Engineer: The target is a Knr4/Smi1-like domain-containing protein from Streptomyces: MSIEFETTGPGADAALLAAFEGRTGLRIPVACRQLLHRHNGGELPSNFLDTPTGRDVGVGVTEMLGVDTGDDCDIEVRLRELRGRAPDWFLPLFDAECGNVVGVSVSDSDEGRVYFWDHEREGTGRAVVEVADTLDAFMESLRPVDDWDDEDN
The starting nanobody, numbered sequentially, is: QVQLVESGGGLVQAGGSLRLSCAASGRLSRSGGMAWFRQAPGKEREFVAAVDFQGKTNYADSVKGRFTISRDNAKNTVFLQMNSLKPEDTAVYYCAADDYYNYDSDEDDYAYWGQGTQVTVSS

The predicted pose of the binder on its target:
Amino acid sequence: MSIEFETTGPGADAALLAAFEGRTGLRIPVACRQLLHRHNGGELPSNFLDTPTGRDVGVGVTEMLGVDTGDDCDIEVRLRELRGRAPDWFLPLFDAECGNVVGVSVSDSDEGRVYFWDHEREGTGRAVVEVADTLDAFMESLRPVDDWDDEDN
Amino acid sequence: QVQLVESGGGLVQAGGSLRLSCAASGRLSRSGGMAWFRQAPGKEREFVAAVDFQGKTNYADSVKGRFTISRDNAKNTVFLQMNSLKPEDTAVYYCAADDYYNYDSDEDDYAYWGQGTQVTVSS
């Protein structure tokens, strides 16, 4: 099931993405580039991500970040906030509830693989975990908030 | 269930070399941390080396320059090449792994442990 955006910005064109790569020194993975081309950020109805490590409580994924958005929902803003706190290969792409972040790897060895950065576990060796092989698999794994209303934990 | 099986331990003369292997079976995250710890008789278990899935490493000061950790992600296997062995390296060596990304030295950050393999370095 694909994520339904409540609002989205205009798509990011190649020049915008190239400028981002020039400023940051990061190469945007192909799947992320394609998604940003269609949706340069956007608001989501809180879509729940189940963590693969057996946590009982899912987290809401609330917003996709964009490039040069002019507001707080911006990949470079999140990169700056996470500097020294998340791995250098972690490219933020979605905000989640409670200061958590979903991002993708820009590392050559696993480019595009999707990770969850757990704000409450920051400073431990258990703050970052893989949640999907690909961005498409990640987006298909999200469940609407209504699926969780009756199973409050 | 994840099982870790160490191999390659044994008896070696001081100055010699050994290579330890640890194969993980079961459902282990490809991106999780893998590490080696060791425990000498009468001592607490101590960190030796860790490696992330991208090859970034962390070593205890006592083994830097002598030991090299590496991993084969396709086989979920971690290796420890031990050179210039000293009697002080005598211990049971344990393989450890976790589902979370890390390469740190805190044993509490590793959920899965092998049964250990004995390394004995004679003077």

Analyst: All structures and binding effects here come from computation rather than measurement.

Engineer: Is the nanobody's Y100I variant predicted to bind more strongly or more weakly?

Analyst: Far more weakly. Y100, in CDR3, hydrogen-bonds to target T53 and R121 and rests against T53, R126 and V129. Isoleucine lacks both ring and hydroxyl, and no reliable binding arrangement emerges.

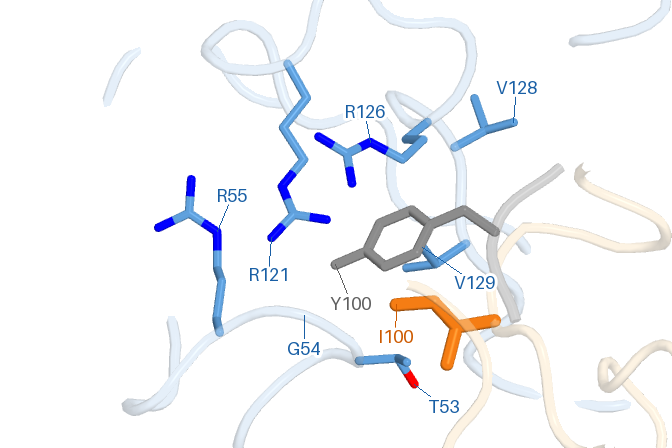
Y100I near target T53, R121, R126 and V129, with the old side chain gray, the new one orange and target residues blue. Throughout, dashed lines are the polar contacts of just the one model drawn; a bond that most other predictions lack is treated as absent in the text.

Engineer: Would it be expected to bind better or worse after Y110R?

Analyst: Much worse, with no convincing placement. The binder's Y110, in CDR3, has no lasting target contact, so contacts don't explain this. Perhaps it supports the loop's shape.

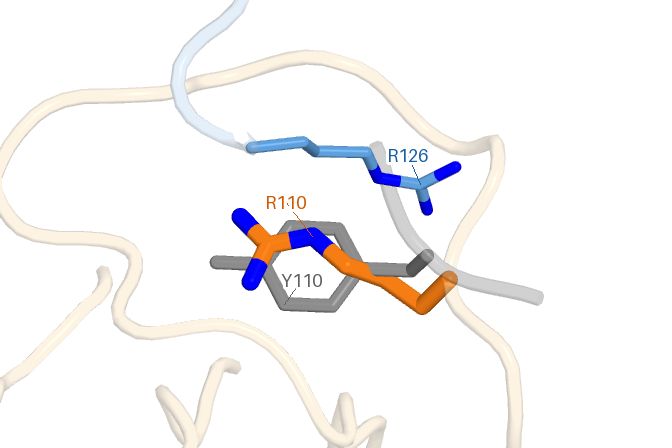
Y110R with target R126.

Engineer: Is Y100V modelled as better, worse or the same as the parent sequence?

Analyst: Far worse, and its position is uncertain. Like isoleucine, valine is branched and nonpolar, and probably cannot replace tyrosine's reach or its hydrogen bonds to target T53 and R121.

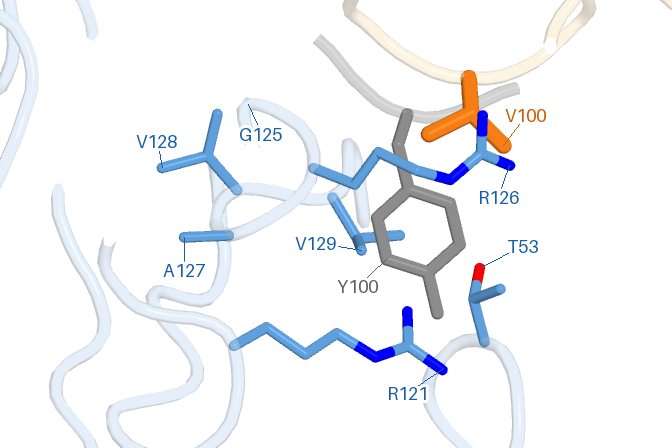
Y100V near target T53, R121, R126 and V129.

Engineer: Does predicted binding improve with Y110N/A111S?

Analyst: No, it falls sharply, leaving no dependable complex. In the parent sequence, A111 only grazes target R126 and Y110 makes no stable contact. An effect on CDR3's shape is plausible, but the two swaps can't be separated.

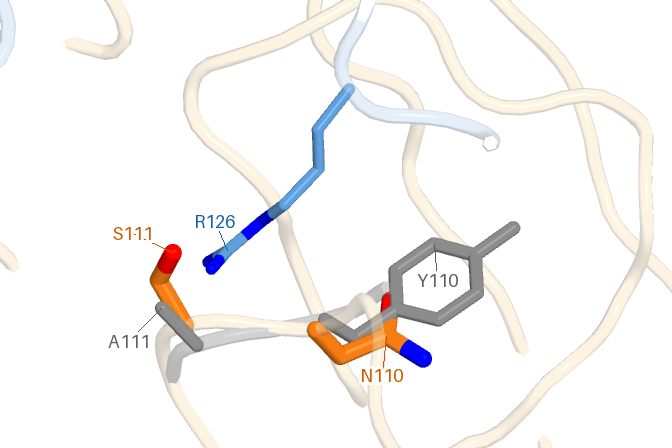
Y110N/A111S laid onto the parent's pose, with target R126.

Engineer: Should F53G/Q54G make a stronger binder or a weaker one?

Analyst: A far weaker one in the prediction, with no settled fit. In CDR2, F53 lies against target W89, D110 and Y115, while Q54 touches W89 and hydrogen-bonds to S107. Two glycines remove both side chains and may loosen the loop.

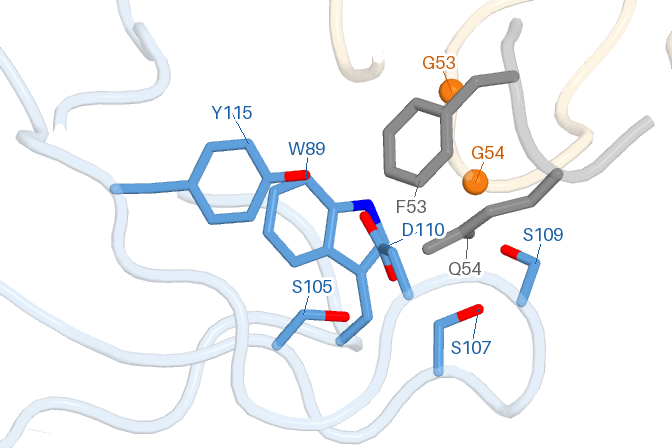
F53G/Q54G near target W89, S107, D110 and Y115.

Engineer: Would binding be better or worse after D98L?

Analyst: Much worse, the prediction says. D98, in CDR3, forms a salt bridge with target R126. Leucine puts a bulkier, nonpolar group beside that charge, which may be why no credible arrangement appears.

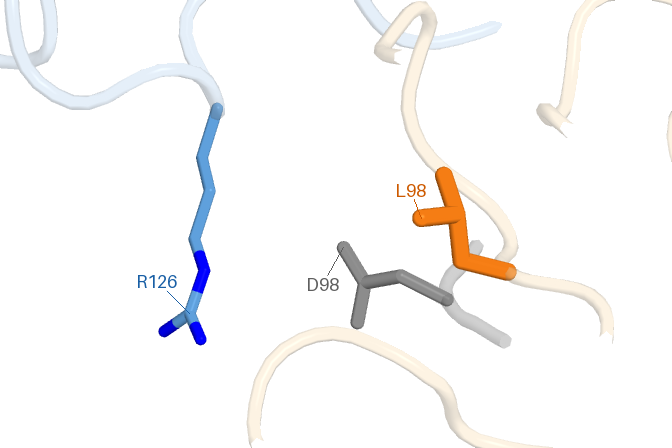
D98L with target R126.

Engineer: How is F53R expected to compare with the parent sequence?

Analyst: Far worse, with no trustworthy placement. Arginine could in principle pair with target D110, but the patch that includes W89 and Y115 seems to prefer phenylalanine's uncharged ring.

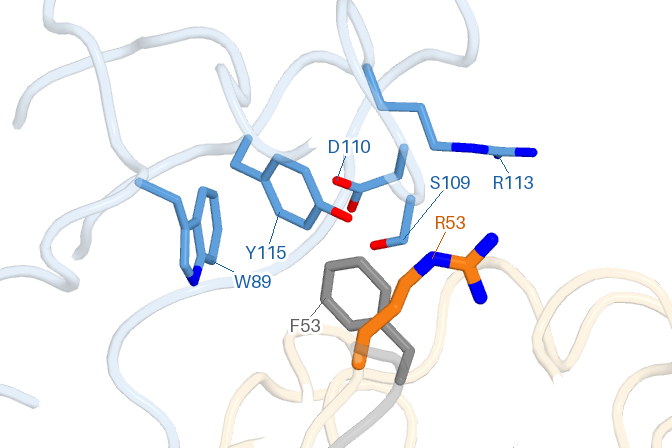
F53R near target W89, D110, R113 and Y115.

Engineer: Does the nanobody bind better with R30H/Q54I?

Analyst: Yes, it is predicted to, and this becomes the parent sequence. R30, in CDR1, forms salt bridges with target E130 and D133 but sits near the positive R113. H30 instead nestles against D110 and R113. I54 gives up glutamine's hydrogen bond and only brushes target W89, S107 and S109. The binder's F53 gains contact with S109, while its S31 loses a hydrogen bond to E130. Easing charge repulsion may help, though neither swap can be credited alone.

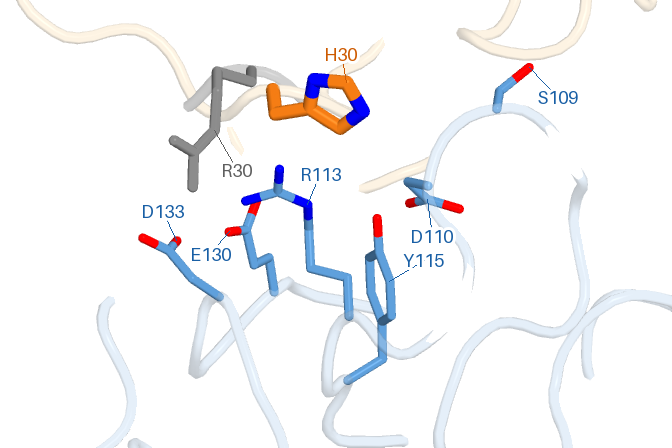
R30H near target D110, R113, E130 and D133.

Engineer: Is Y101E computed to be stronger or weaker than this new parent?

Analyst: Far weaker, with no reliable fit. Y101, in CDR3, sits against target P87, W89 and V128, and hydrogen-bonds to V128 backbone to backbone. A charged glutamate probably suits that nonpolar surface poorly.

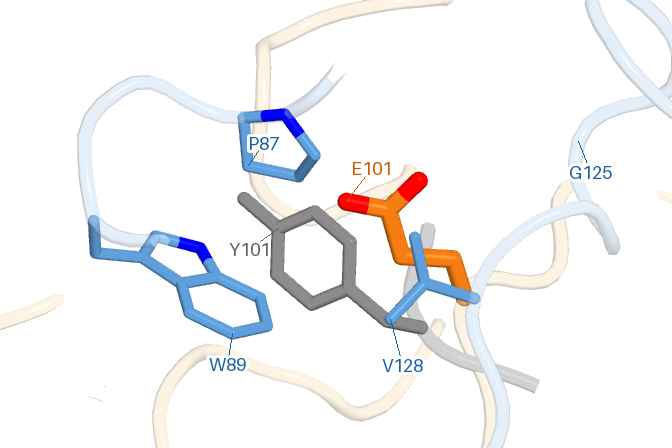
Y101E near target P87, W89 and V128.

Engineer: Would it bind better or worse after D98S?

Analyst: Better, as modelled, so the swap joins the parent sequence. S98 has no persistent target contact, but the binder's D109 takes up a salt bridge with target R126. The bridge from D98 thus looks dispensable. Leucine's earlier loss may reflect bulk or greasiness, although it was tried in a different parent.

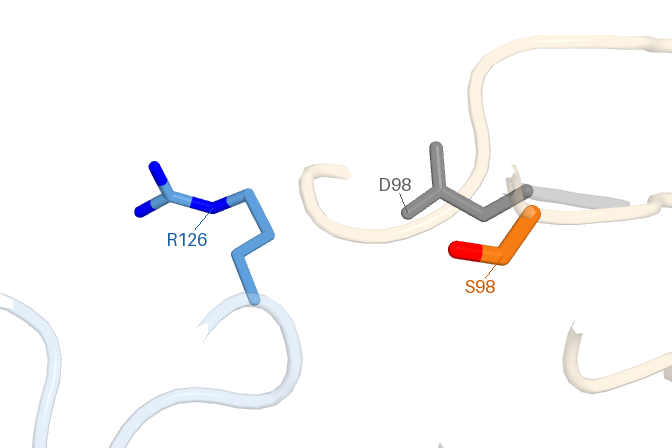
D98S with target R126.

Engineer: Is Y101G better, worse or the same for predicted binding?

Analyst: Far worse, and no clear binding mode remains. Glycine could still make the backbone bond to target V128, but it leaves P87 and W89 uncovered and may make the loop floppier.

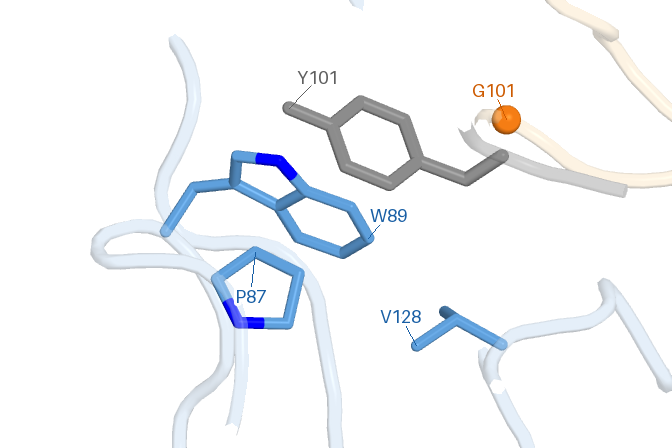
Y101G laid onto the parent's pose, near target P87, W89 and V128.

Engineer: Does it bind better with Y101W?

Analyst: No, much worse is expected, without a convincing complex. Being aromatic is apparently not enough. The larger double ring may not fit where tyrosine meets target P87, W89 and V128.

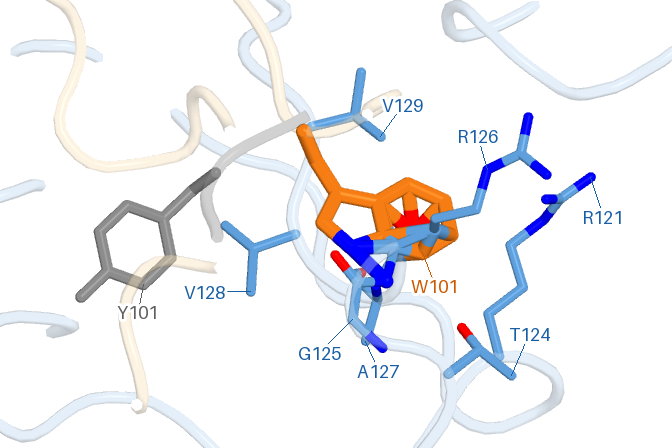
Y101W near target G125, R126 and V128.

Engineer: Is I54M/D104L a stronger binder or a weaker one?

Analyst: A far weaker one by prediction, with its placement in doubt. I54 only skims the target, whereas D104, in CDR3, hydrogen-bonds to the backbone of target G125. Leucine's side chain can't do that, but methionine may share the blame.

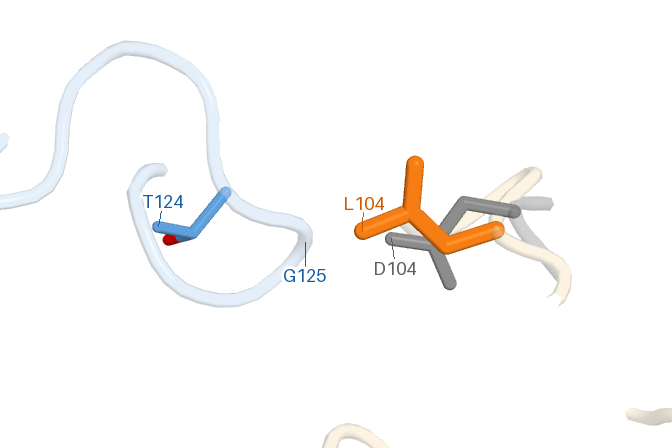
D104L laid onto the parent's pose, near target T124 and G125.

Engineer: Would modelled binding be better or worse after H30R/F53G?

Analyst: Much worse. In the parent sequence, H30 now hydrogen-bonds to target D110 and R113, whereas arginine puts positive charge back beside R113. G53 just grazes target S109, losing the ring's contact with W89 and D110. Either change could hurt. New contacts from binder S29, D99 and Y101, to target E130, T53 and W89 respectively, don't compensate.

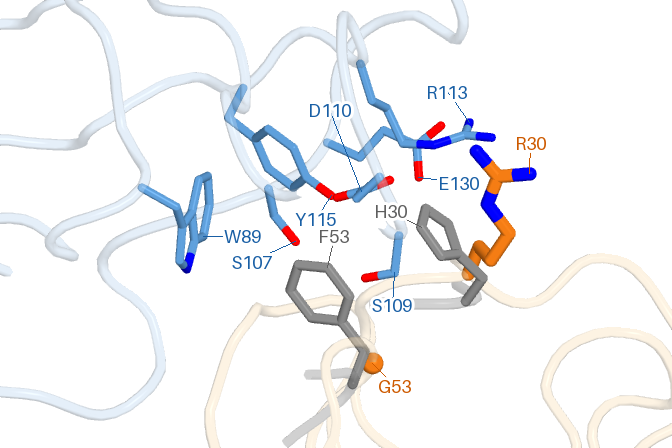
H30R/F53G near target W89, S109, D110 and R113.

Engineer: Is G55D expected to be better, worse or the same?

Analyst: Worse. Neither residue at this CDR2 position keeps contact with the target. The binder's Y100 gains a hydrogen bond to the backbone of target G54, but its F53 loses contact with target S109. Glycine may allow a turn that positions that ring.

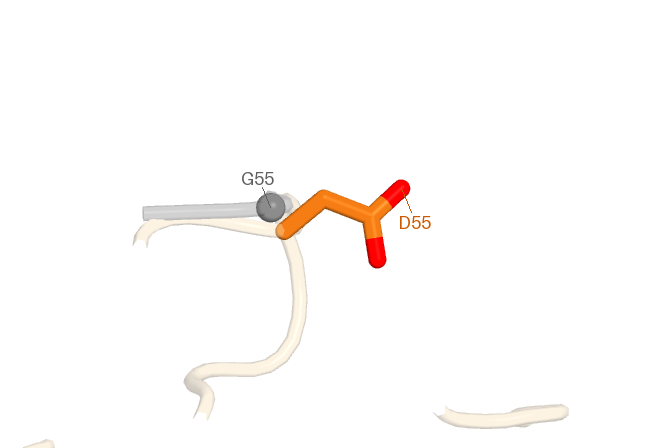
G55D, with no target residue close enough to be drawn.

Engineer: Does predicted binding improve with Y101I?

Analyst: No, it drops steeply, and no dependable fit emerges. Isoleucine is nonpolar, like target P87, W89 and V128, but its branched shape probably can't cover them as tyrosine's flat ring does.

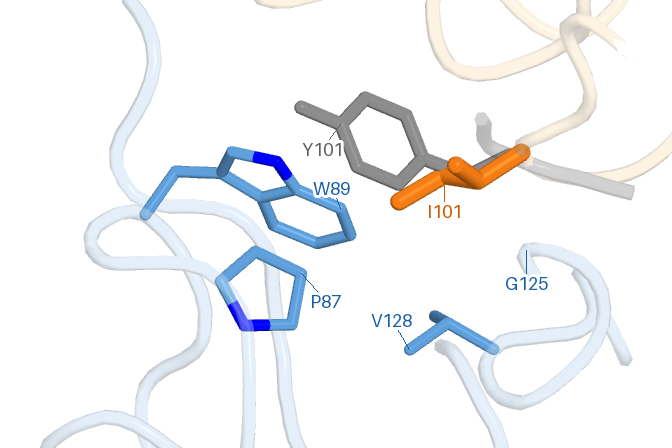
Y101I near target P87, W89 and V128.

Engineer: Which design comes out best overall?

Analyst: The one carrying R30H/Q54I/D98S, predicted to bind far better than the start, with a confidently modelled interface: QVQLVESGGGLVQAGGSLRLSCAASGRLSHSGGMAWFRQAPGKEREFVAAVDFIGKTNYADSVKGRFTISRDNAKNTVFLQMNSLKPEDTAVYYCAASDYYNYDSDEDDYAYWGQGTQVTVSS

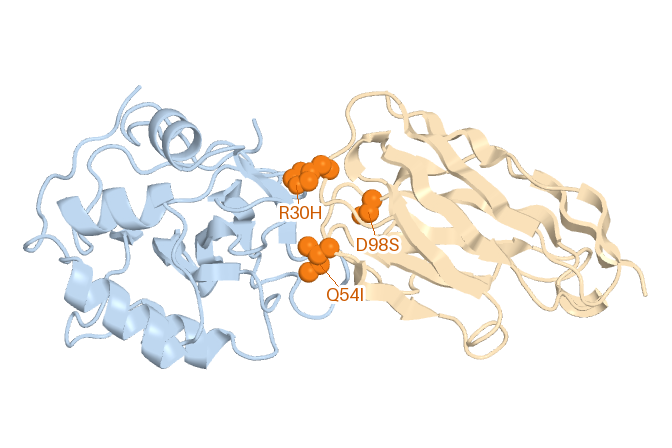
The final complex, with the target pale blue, the binder pale orange and the side chains changed by R30H/Q54I/D98S as orange spheres.

Engineer: What does this target want from a binder?

Analyst: The predictions favor three aromatic anchors: Y100 against target T53, R121, R126 and V129, Y101 against P87, W89 and V128, and F53 against W89, S109 and D110. They favor histidine at binder position 30, beside target D110 and R113, though that gain came together with I54. At 98, a small polar serine does well, with the binder's D109 pairing with target R126.

Polar groups hold the rest: binder S31 hydrogen-bonds to target Y115, and binder N102, D104 and D109 to the backbone of target G125, although none was swapped alone.

The predictions argue against branched nonpolar residues at 100, any of the tested replacements at 101, arginine at 53 and leucine at 98. They also favor keeping the binder's G55 and Y110, which seem to matter without steadily touching the target.